The starting design is an antibody Fv modelled against a bacterial type II toxin-antitoxin system HicA family toxin. It sits across a helix and a neighbouring strand, with CDR-H2 mainly on the helix side and CDR-L1 and CDR-L3 along the strand.

Target: MARLPVCSGEEAVRAFVRAGWQLARQKGSHLSLTKPGNPNVLTVPLHRELDRGLLRALIRKAGLTVEEFEKLLR

Starting design: VH: QVQLVESGGGVVQPGRSLRLSCAASGFTFSKHNIHWVRQAPGKGLEWVALIDYIAGQKYYADSVKGRFTISRDNSKNTVYLQVNTLRAEDTALYYCARLIDGDGDDGPGGFAYWGQGTLVTVSS VL: QSVLTQPPSVSAAPGQMVTISCSGSSSQLRSEGVSWYQHLPGTAPKLLIYDDNKRPSGIPDRFSGSKSGTSVTLGITGLQTGDEADYYCGTTLPGGMQWVFGGGTKLTVL

In silico complex, binder last:
Amino acid sequence: MARLPVCSGEEAVRAFVRAGWQLARQKGSHLSLTKPGNPNVLTVPLHRELDRGLLRALIRKAGLTVEEFEKLLR
Amino acid sequence: QVQLVESGGGVVQPGRSLRLSCAASGFTFSKHNIHWVRQAPGKGLEWVALIDYIAGQKYYADSVKGRFTISRDNSKNTVYLQVNTLRAEDTALYYCARLIDGDGDDGPGGFAYWGQGTLVTVSS
Amino acid sequence: QSVLTQPPSVSAAPGQMVTISCSGSSSQLRSEGVSWYQHLPGTAPKLLIYDDNKRPSGIPDRFSGSKSGTSVTLGITGLQTGDEADYYCGTTLPGGMQWVFGGGTKLTVL
């Protein structure tokens, strides 16, 4: 099983932006991201450490592998 | 105390350019989005541009797209607005502004912090 | 041109009450919070109300905001001559990152 990285909400947003997602809405401590041609919406809480189950679900919604996501965290 | 101080305005001819600056202090600049809002003489407020603090994405009003460029330098606590190809209708007092601190999962907030503005006059 | 519509002016006597309306598309006003600003000549705008009905610290409770469906209003009670100003509503465009303001309402205190 690929090892899921530990990251903040802000770090995850940066990784998803590098994968072509765009910030579409900021509401308090949550950001929504969209990608042209993708019906999914990623909603990322700006926590200092994301819940691991949530992060795994976001990566799957983004159409990324954990390895691809980890490379985008750099 | 949160402070925003704009500078770089002036009188310029149509088609020319200016670089406006917004110097920030009294808060963690690298953790906040900064906006530009302008007011033309005798007119209302017009939102102009935003740069986000997370990924540096930039957003513009349709009236300025392709002509204005927003940027930020976190090492100088400063946001810039490069205003190119100026037109008479760009004559305005330009403010930078920051939203009120959030209080949870509620709505978009509002602009609690403003500078004094810097005046751009486009005149031939 | 503004997505948000406000009356161009309102007036009332000192000590009285006034309301200022802000209207726009129903989808915009249903899904987005509205903020209100006081703009006195020669000063920066001042936030009075955010997220429809919340007051920032330091704003007296004679300023109030309400939203019912697509009807958005700023209420000002106990009018003072210092309240004579332009008042703007503002909200985010659909998508939530960009902003729009109403055309403004001039309040005259007679």

Numbering is sequential along each chain, with no antibody scheme applied. Binder residues are marked VH or VL, and unmarked residues are the target's. Both the structures and the binding verdicts drawn from them are computed, not measured.

The first mutant combines VL p.Ser31Gly and VL p.Glu32Leu in CDR-L1. The serine backbone hydrogen-bonds to Arg25 on the strand, and the glutamate forms a salt bridge with it. What the pair does to predicted binding, relative to the starting design, is reduce it. The mutant cannot be placed reliably. Lost charge pairing is a plausible cause, though glycine may also loosen the loop.

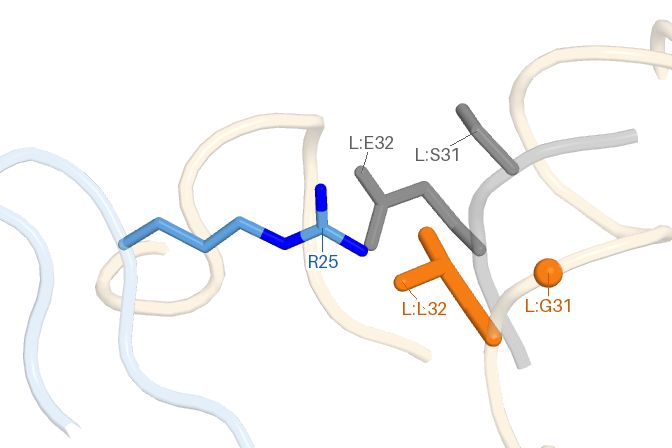
VL p.Ser31Gly and VL p.Glu32Leu beside Arg25, with old side chains gray, new ones orange and target residues blue. In every panel, a dashed line is a polar contact in that particular model; the text counts only contacts that most of the models share.

Next come VH p.Tyr53Ile and VH p.Asp106Asn. The CDR-H2 tyrosine packs against and hydrogen-bonds to Glu10 on the helix, while the CDR-H3 aspartate only grazes Lys27 and Gly28. The predicted verdict is a severely impaired binder. No trustworthy pose emerges. I suspect the tyrosine, since an isoleucine side chain cannot hydrogen-bond, but the edits are not separated.

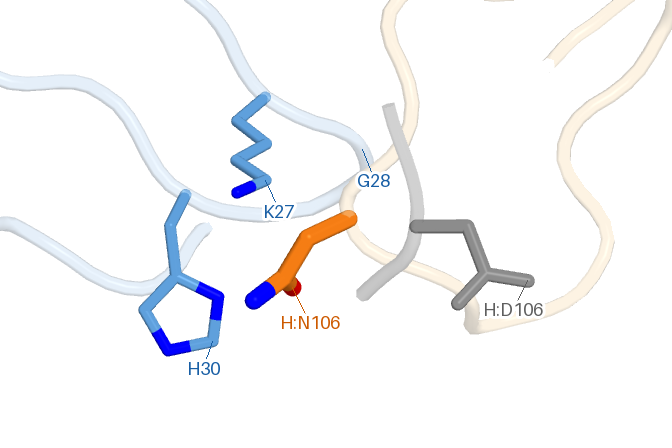
VH p.Asp106Asn, laid onto the earlier pose, near Lys27, Gly28 and His30.

VH p.Tyr59Leu and VL p.Ser31Thr replace residues that hydrogen-bond to the Leu23 backbone and to Arg25, respectively. If they are introduced, the forecast is essentially no change in binding. The leucine makes no lasting contact and the threonine just brushes Arg25. VH Gln57 shifts its packing from Val17 to Leu23, and VL Met97 gains a backbone bond to Ala24, which may compensate. The starting design remains the current lead.

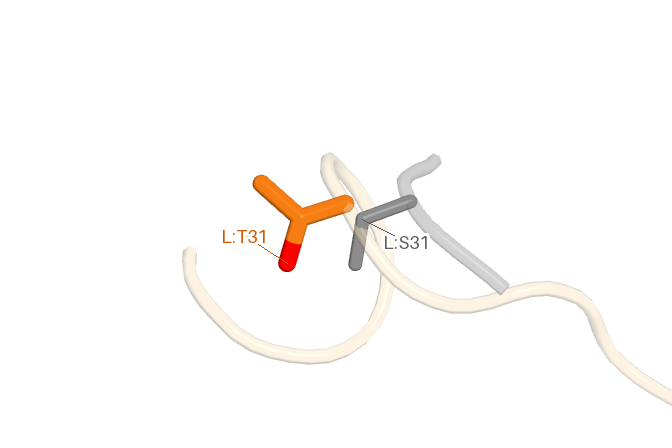
VL p.Ser31Thr, with no target residue close enough to draw.

VH p.Tyr53Phe comes with VH p.Ile54Tyr. Next to the tyrosine on Glu10, the isoleucine packs among Glu10, Val13, Leu31 and Leu46, and its backbone bonds to Arg14. Carrying both edits, the binder forms a predicted interaction far weaker than the current lead's. Its placement is uncertain. Phenylalanine lacks the hydroxyl for Glu10, and a tyrosine may crowd the isoleucine's hydrophobic patch, so either edit could be responsible.

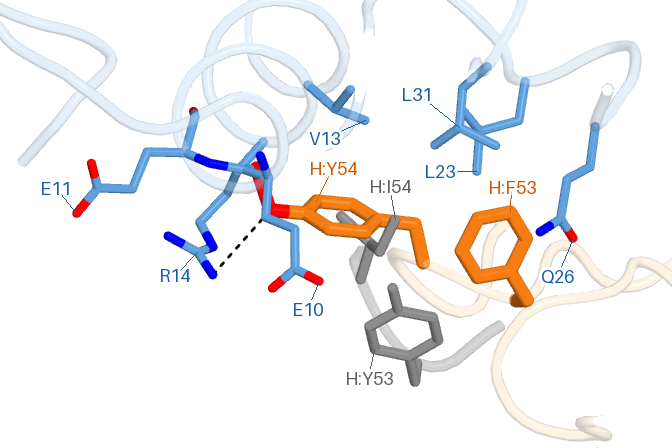
VH p.Tyr53Phe and VH p.Ile54Tyr with target residues including Glu10, Val13, Arg14 and Leu31.

VH p.Asp106Gln alone changes the aspartate at the fringe of Lys27 and Gly28. This mutant is expected to gain affinity, and it becomes the current lead. The glutamine merely skims Lys27, so contacts do not explain the gain. Removing a charge from the acidic CDR-H3 might favor a better loop shape.

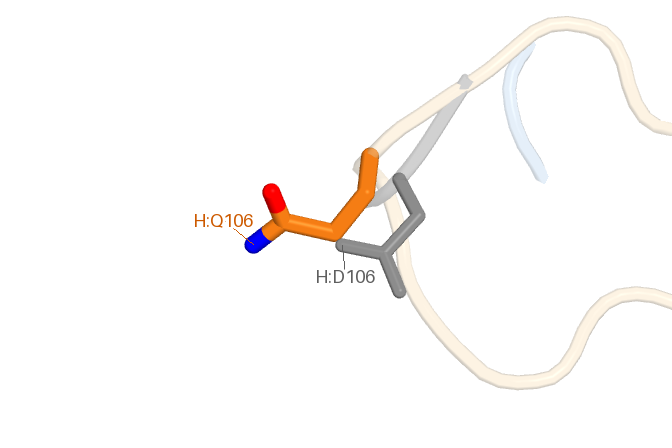
VH p.Asp106Gln, with the old binder laid onto the new pose and no target residue close enough to draw.

The next pair is VH p.Tyr53Asp and VH p.Asp105Asn. In the current lead, the tyrosine rests on Glu10, and the aspartate packs against and hydrogen-bonds to His30. The computed effect is a large drop in binding. The model settles on no dependable arrangement. An aspartate beside Glu10 would bring like charges together, although disturbing the His30 contact could also matter.

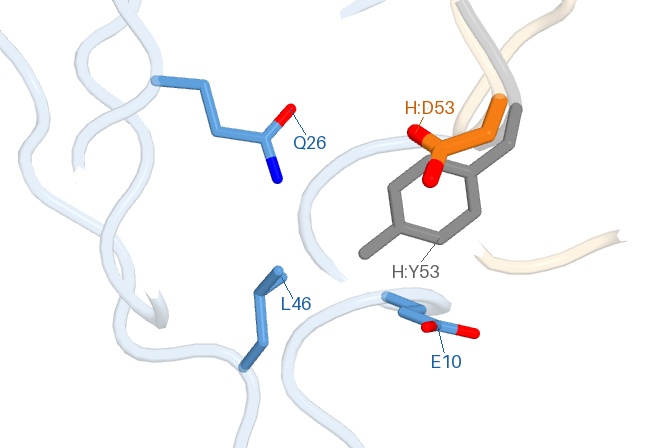
VH p.Tyr53Asp, laid onto the earlier pose, near Glu10, Gln26 and Leu46.

In CDR-L3, VL p.Gly95Tyr and VL p.Gly96Lys replace a glycine lightly touching Ala24 and Arg25 and another bonded backbone to backbone with Ala24. The predicted verdict is an improved binder, and both edits join the current lead. The tyrosine packs on Ala24 and Arg25 and hydrogen-bonds to the latter, the lysine keeps the backbone bond, and VH Tyr59 gains packing on Leu23. Added contact or a less flexible loop could explain it, and neither edit can take sole credit.

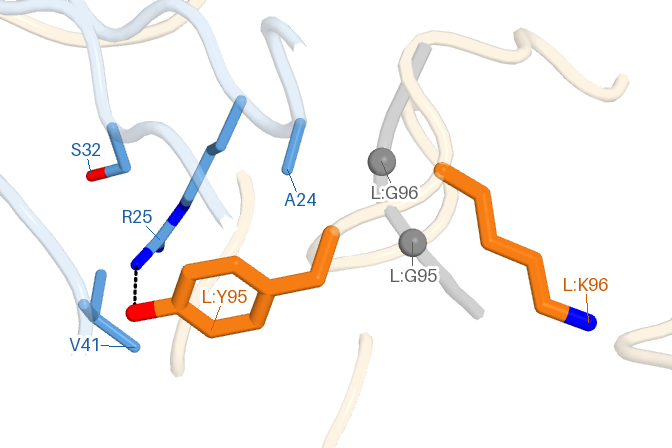
VL p.Gly95Tyr and VL p.Gly96Lys near Ala24, Arg25, Ser32 and Val41.

VH p.Ile54Leu and VL p.Glu32Tyr alter the isoleucine packed on Glu10, Val13 and Leu46 and the glutamate paired with Arg25. If they are introduced, the prediction is major impairment. The leucine keeps Glu10 and the backbone bond to Arg14 but loses Val13 and Leu46. The tyrosine lies against Arg25 with no salt bridge. A new bond from VH Gln57 to the Trp21 backbone apparently cannot offset poorer fit and lost charge pairing.

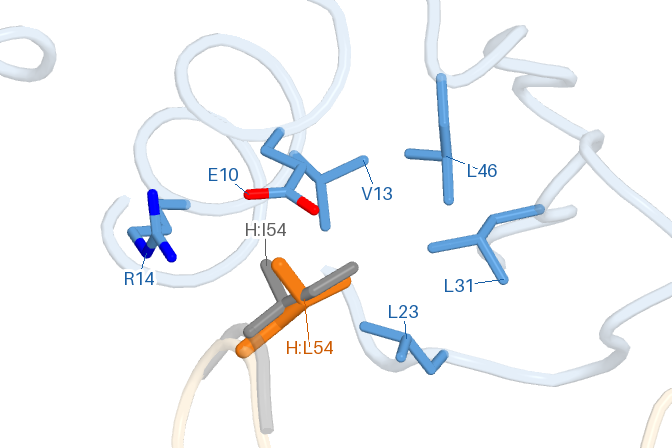
VH p.Ile54Leu among Glu10, Val13, Arg14, Leu23, Leu31 and Leu46.

VL p.Tyr95Pro removes the ring that packs on Ala24 and Arg25 and hydrogen-bonds to the arginine. Carrying it, the binder forms a modelled interaction that roughly matches the current lead's, so the tyrosine stays. Proline makes only a glancing contact with Ala24. The tyrosine's contacts therefore look dispensable, and the earlier gain may owe more to replacing glycine or to VL Lys96.

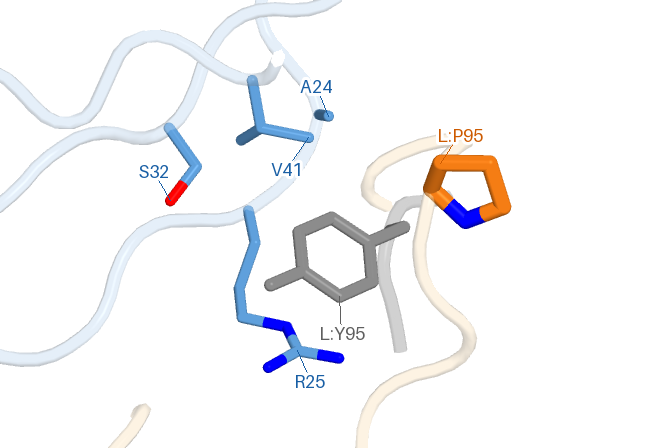
VL p.Tyr95Pro near Ala24, Arg25, Ser32 and Val41.

VH p.Asn33Gln lengthens a CDR-H1 residue hydrogen-bonded to Gln26. With it, VL p.Met97Gln replaces a methionine that lies along Leu23, Ala24 and Arg25 and bonds to the Ala24 backbone. This mutant is expected to lose a great deal of affinity. Its binding mode is unresolved. The longer amide may misalign the Gln26 bond, and a polar group may be a poor substitute for methionine's packing.

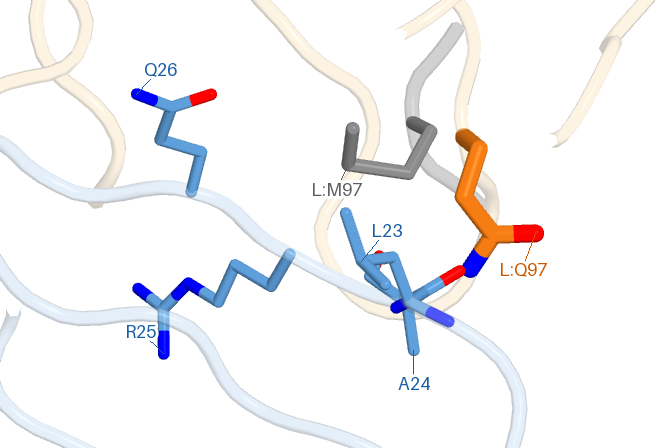
VL p.Met97Gln, laid onto the earlier pose, beside Leu23, Ala24, Arg25 and Gln26.

VH p.Tyr53Ile returns, now with VL p.Tyr95Trp, changing the tyrosines on Glu10 and on Ala24 and Arg25. What this does to predicted binding is reduce it. The tryptophan packs on Arg25 and Val41, but the isoleucine has no stable contact. Also gone are the VH Lys31 salt bridge to Glu10, VH Tyr59 packing on Leu23 and the VL Met97 backbone bond to Ala24. Since VL position 95 tolerates proline, losing hold of Glu10 seems the likelier cause.

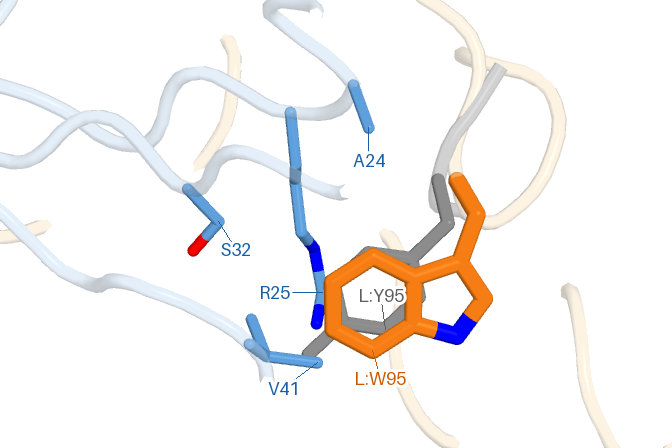
VL p.Tyr95Trp near Ala24, Arg25, Ser32 and Val41.

VH p.Gly107Ser and VL p.Ser31Ala both change residues that bond through their backbones, the glycine to Gly28 and the serine to Arg25 and Lys27. The computed verdict is a roughly equivalent binder, and neither edit is kept. The Gly28 and Arg25 bonds survive while the Lys27 bond goes. Main-chain contacts probably leave some freedom in the side chain.

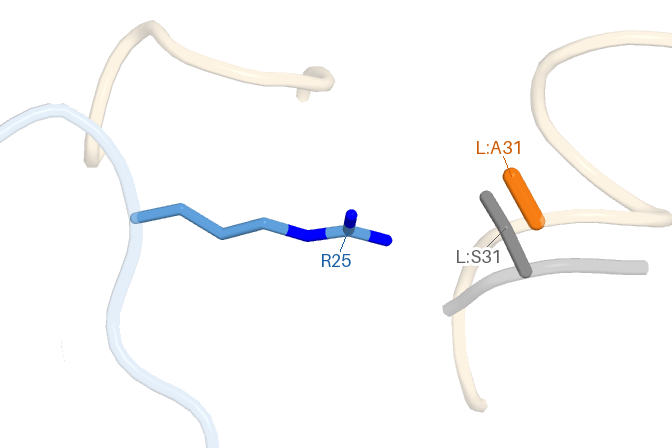
VL p.Ser31Ala beside Arg25.

VL p.Glu32Asp shortens the acid paired with Arg25. If it is introduced, the prediction is no real change, so the glutamate stays. Aspartate still forms the salt bridge. Alongside the leucine and tyrosine mutants, this suggests that charge matters more than length here.

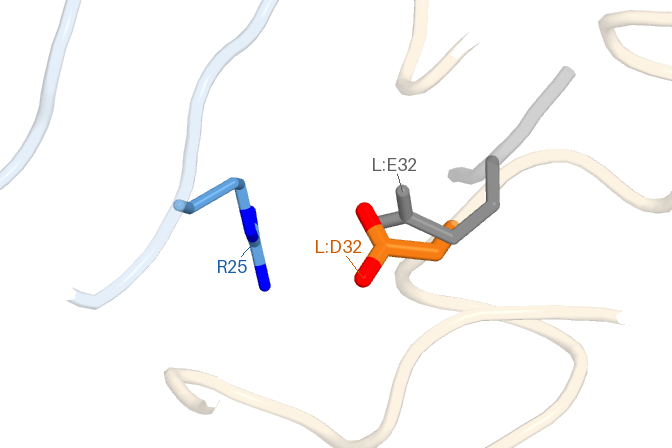
VL p.Glu32Asp beside Arg25.

VH p.Gly107Lys puts a long, charged side chain on the residue backbone-bonded to Gly28. Carrying it, the binder forms a predicted interaction on a par with the current lead's, and the glycine is retained. As with serine, the backbone bond persists, so the side chain seems to contribute little.

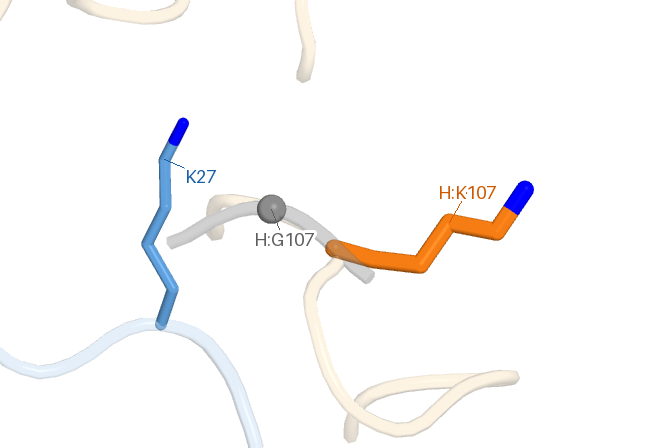
VH p.Gly107Lys near Lys27.

VH p.Gly104Pro and VH p.Pro108Ser change a CDR-H3 glycine backbone-bonded to Ser29 and a proline at the edge of Gln26. This mutant is expected to gain affinity, and both edits are carried forward. The new proline has no persistent contact, the serine only brushes Gln26 and Lys27, and VH Ile54 loses its backbone bond to Arg14. The contacts do not account for the gain, though moving the proline may reshape the loop favorably.

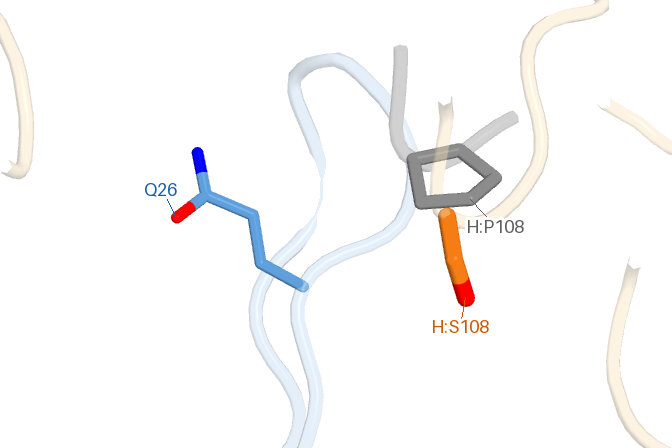
VH p.Pro108Ser near Gln26.

That mutant is the best design overall, with a confidently modelled interface and far better predicted binding than the start. It carries VH p.Gly104Pro, VH p.Asp106Gln, VH p.Pro108Ser, VL p.Gly95Tyr and VL p.Gly96Lys.

Final design: VH: QVQLVESGGGVVQPGRSLRLSCAASGFTFSKHNIHWVRQAPGKGLEWVALIDYIAGQKYYADSVKGRFTISRDNSKNTVYLQVNTLRAEDTALYYCARLIDGDPDQGSGGFAYWGQGTLVTVSS VL: QSVLTQPPSVSAAPGQMVTISCSGSSSQLRSEGVSWYQHLPGTAPKLLIYDDNKRPSGIPDRFSGSKSGTSVTLGITGLQTGDEADYYCGTTLPYKMQWVFGGGTKLTVL

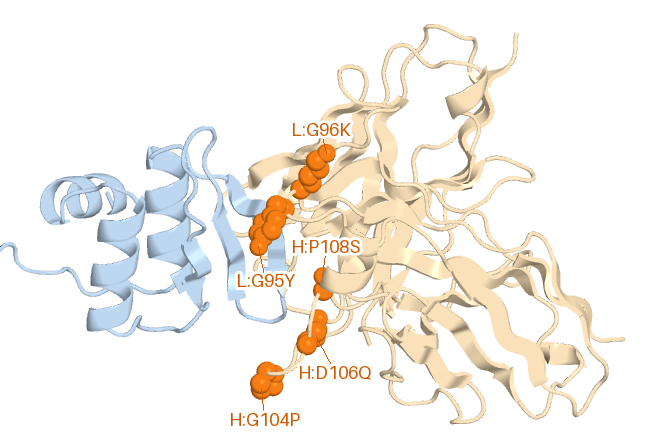
The whole final complex, with the target pale blue, the binder pale orange and side chains that differ from the start as orange spheres.

On this target's helix side, the predictions favor VH Lys31 and VH Tyr53 holding Glu10, with the branched VH Ile54 against Val13, Leu31 and Leu46. Along the strand, they favor an acid at VL position 32 for Arg25, the short amide of VH Asn33 for Gln26, and hydrophobic VL Met97 over Leu23 to Arg25. These preferences are inferred largely from paired edits.

There is more latitude at VH position 107 and VL position 31, which bond through their backbones, and at VL position 95, where tyrosine and proline fare alike. The predicted gains come from CDR-H3 and CDR-L3, including a neutral glutamine at VH position 106, and need not add contacts. The models argue against replacing VH Tyr53, especially with an acid facing Glu10, reshaping VH Ile54, making VL Met97 polar, or leaving Arg25 without a negatively charged partner.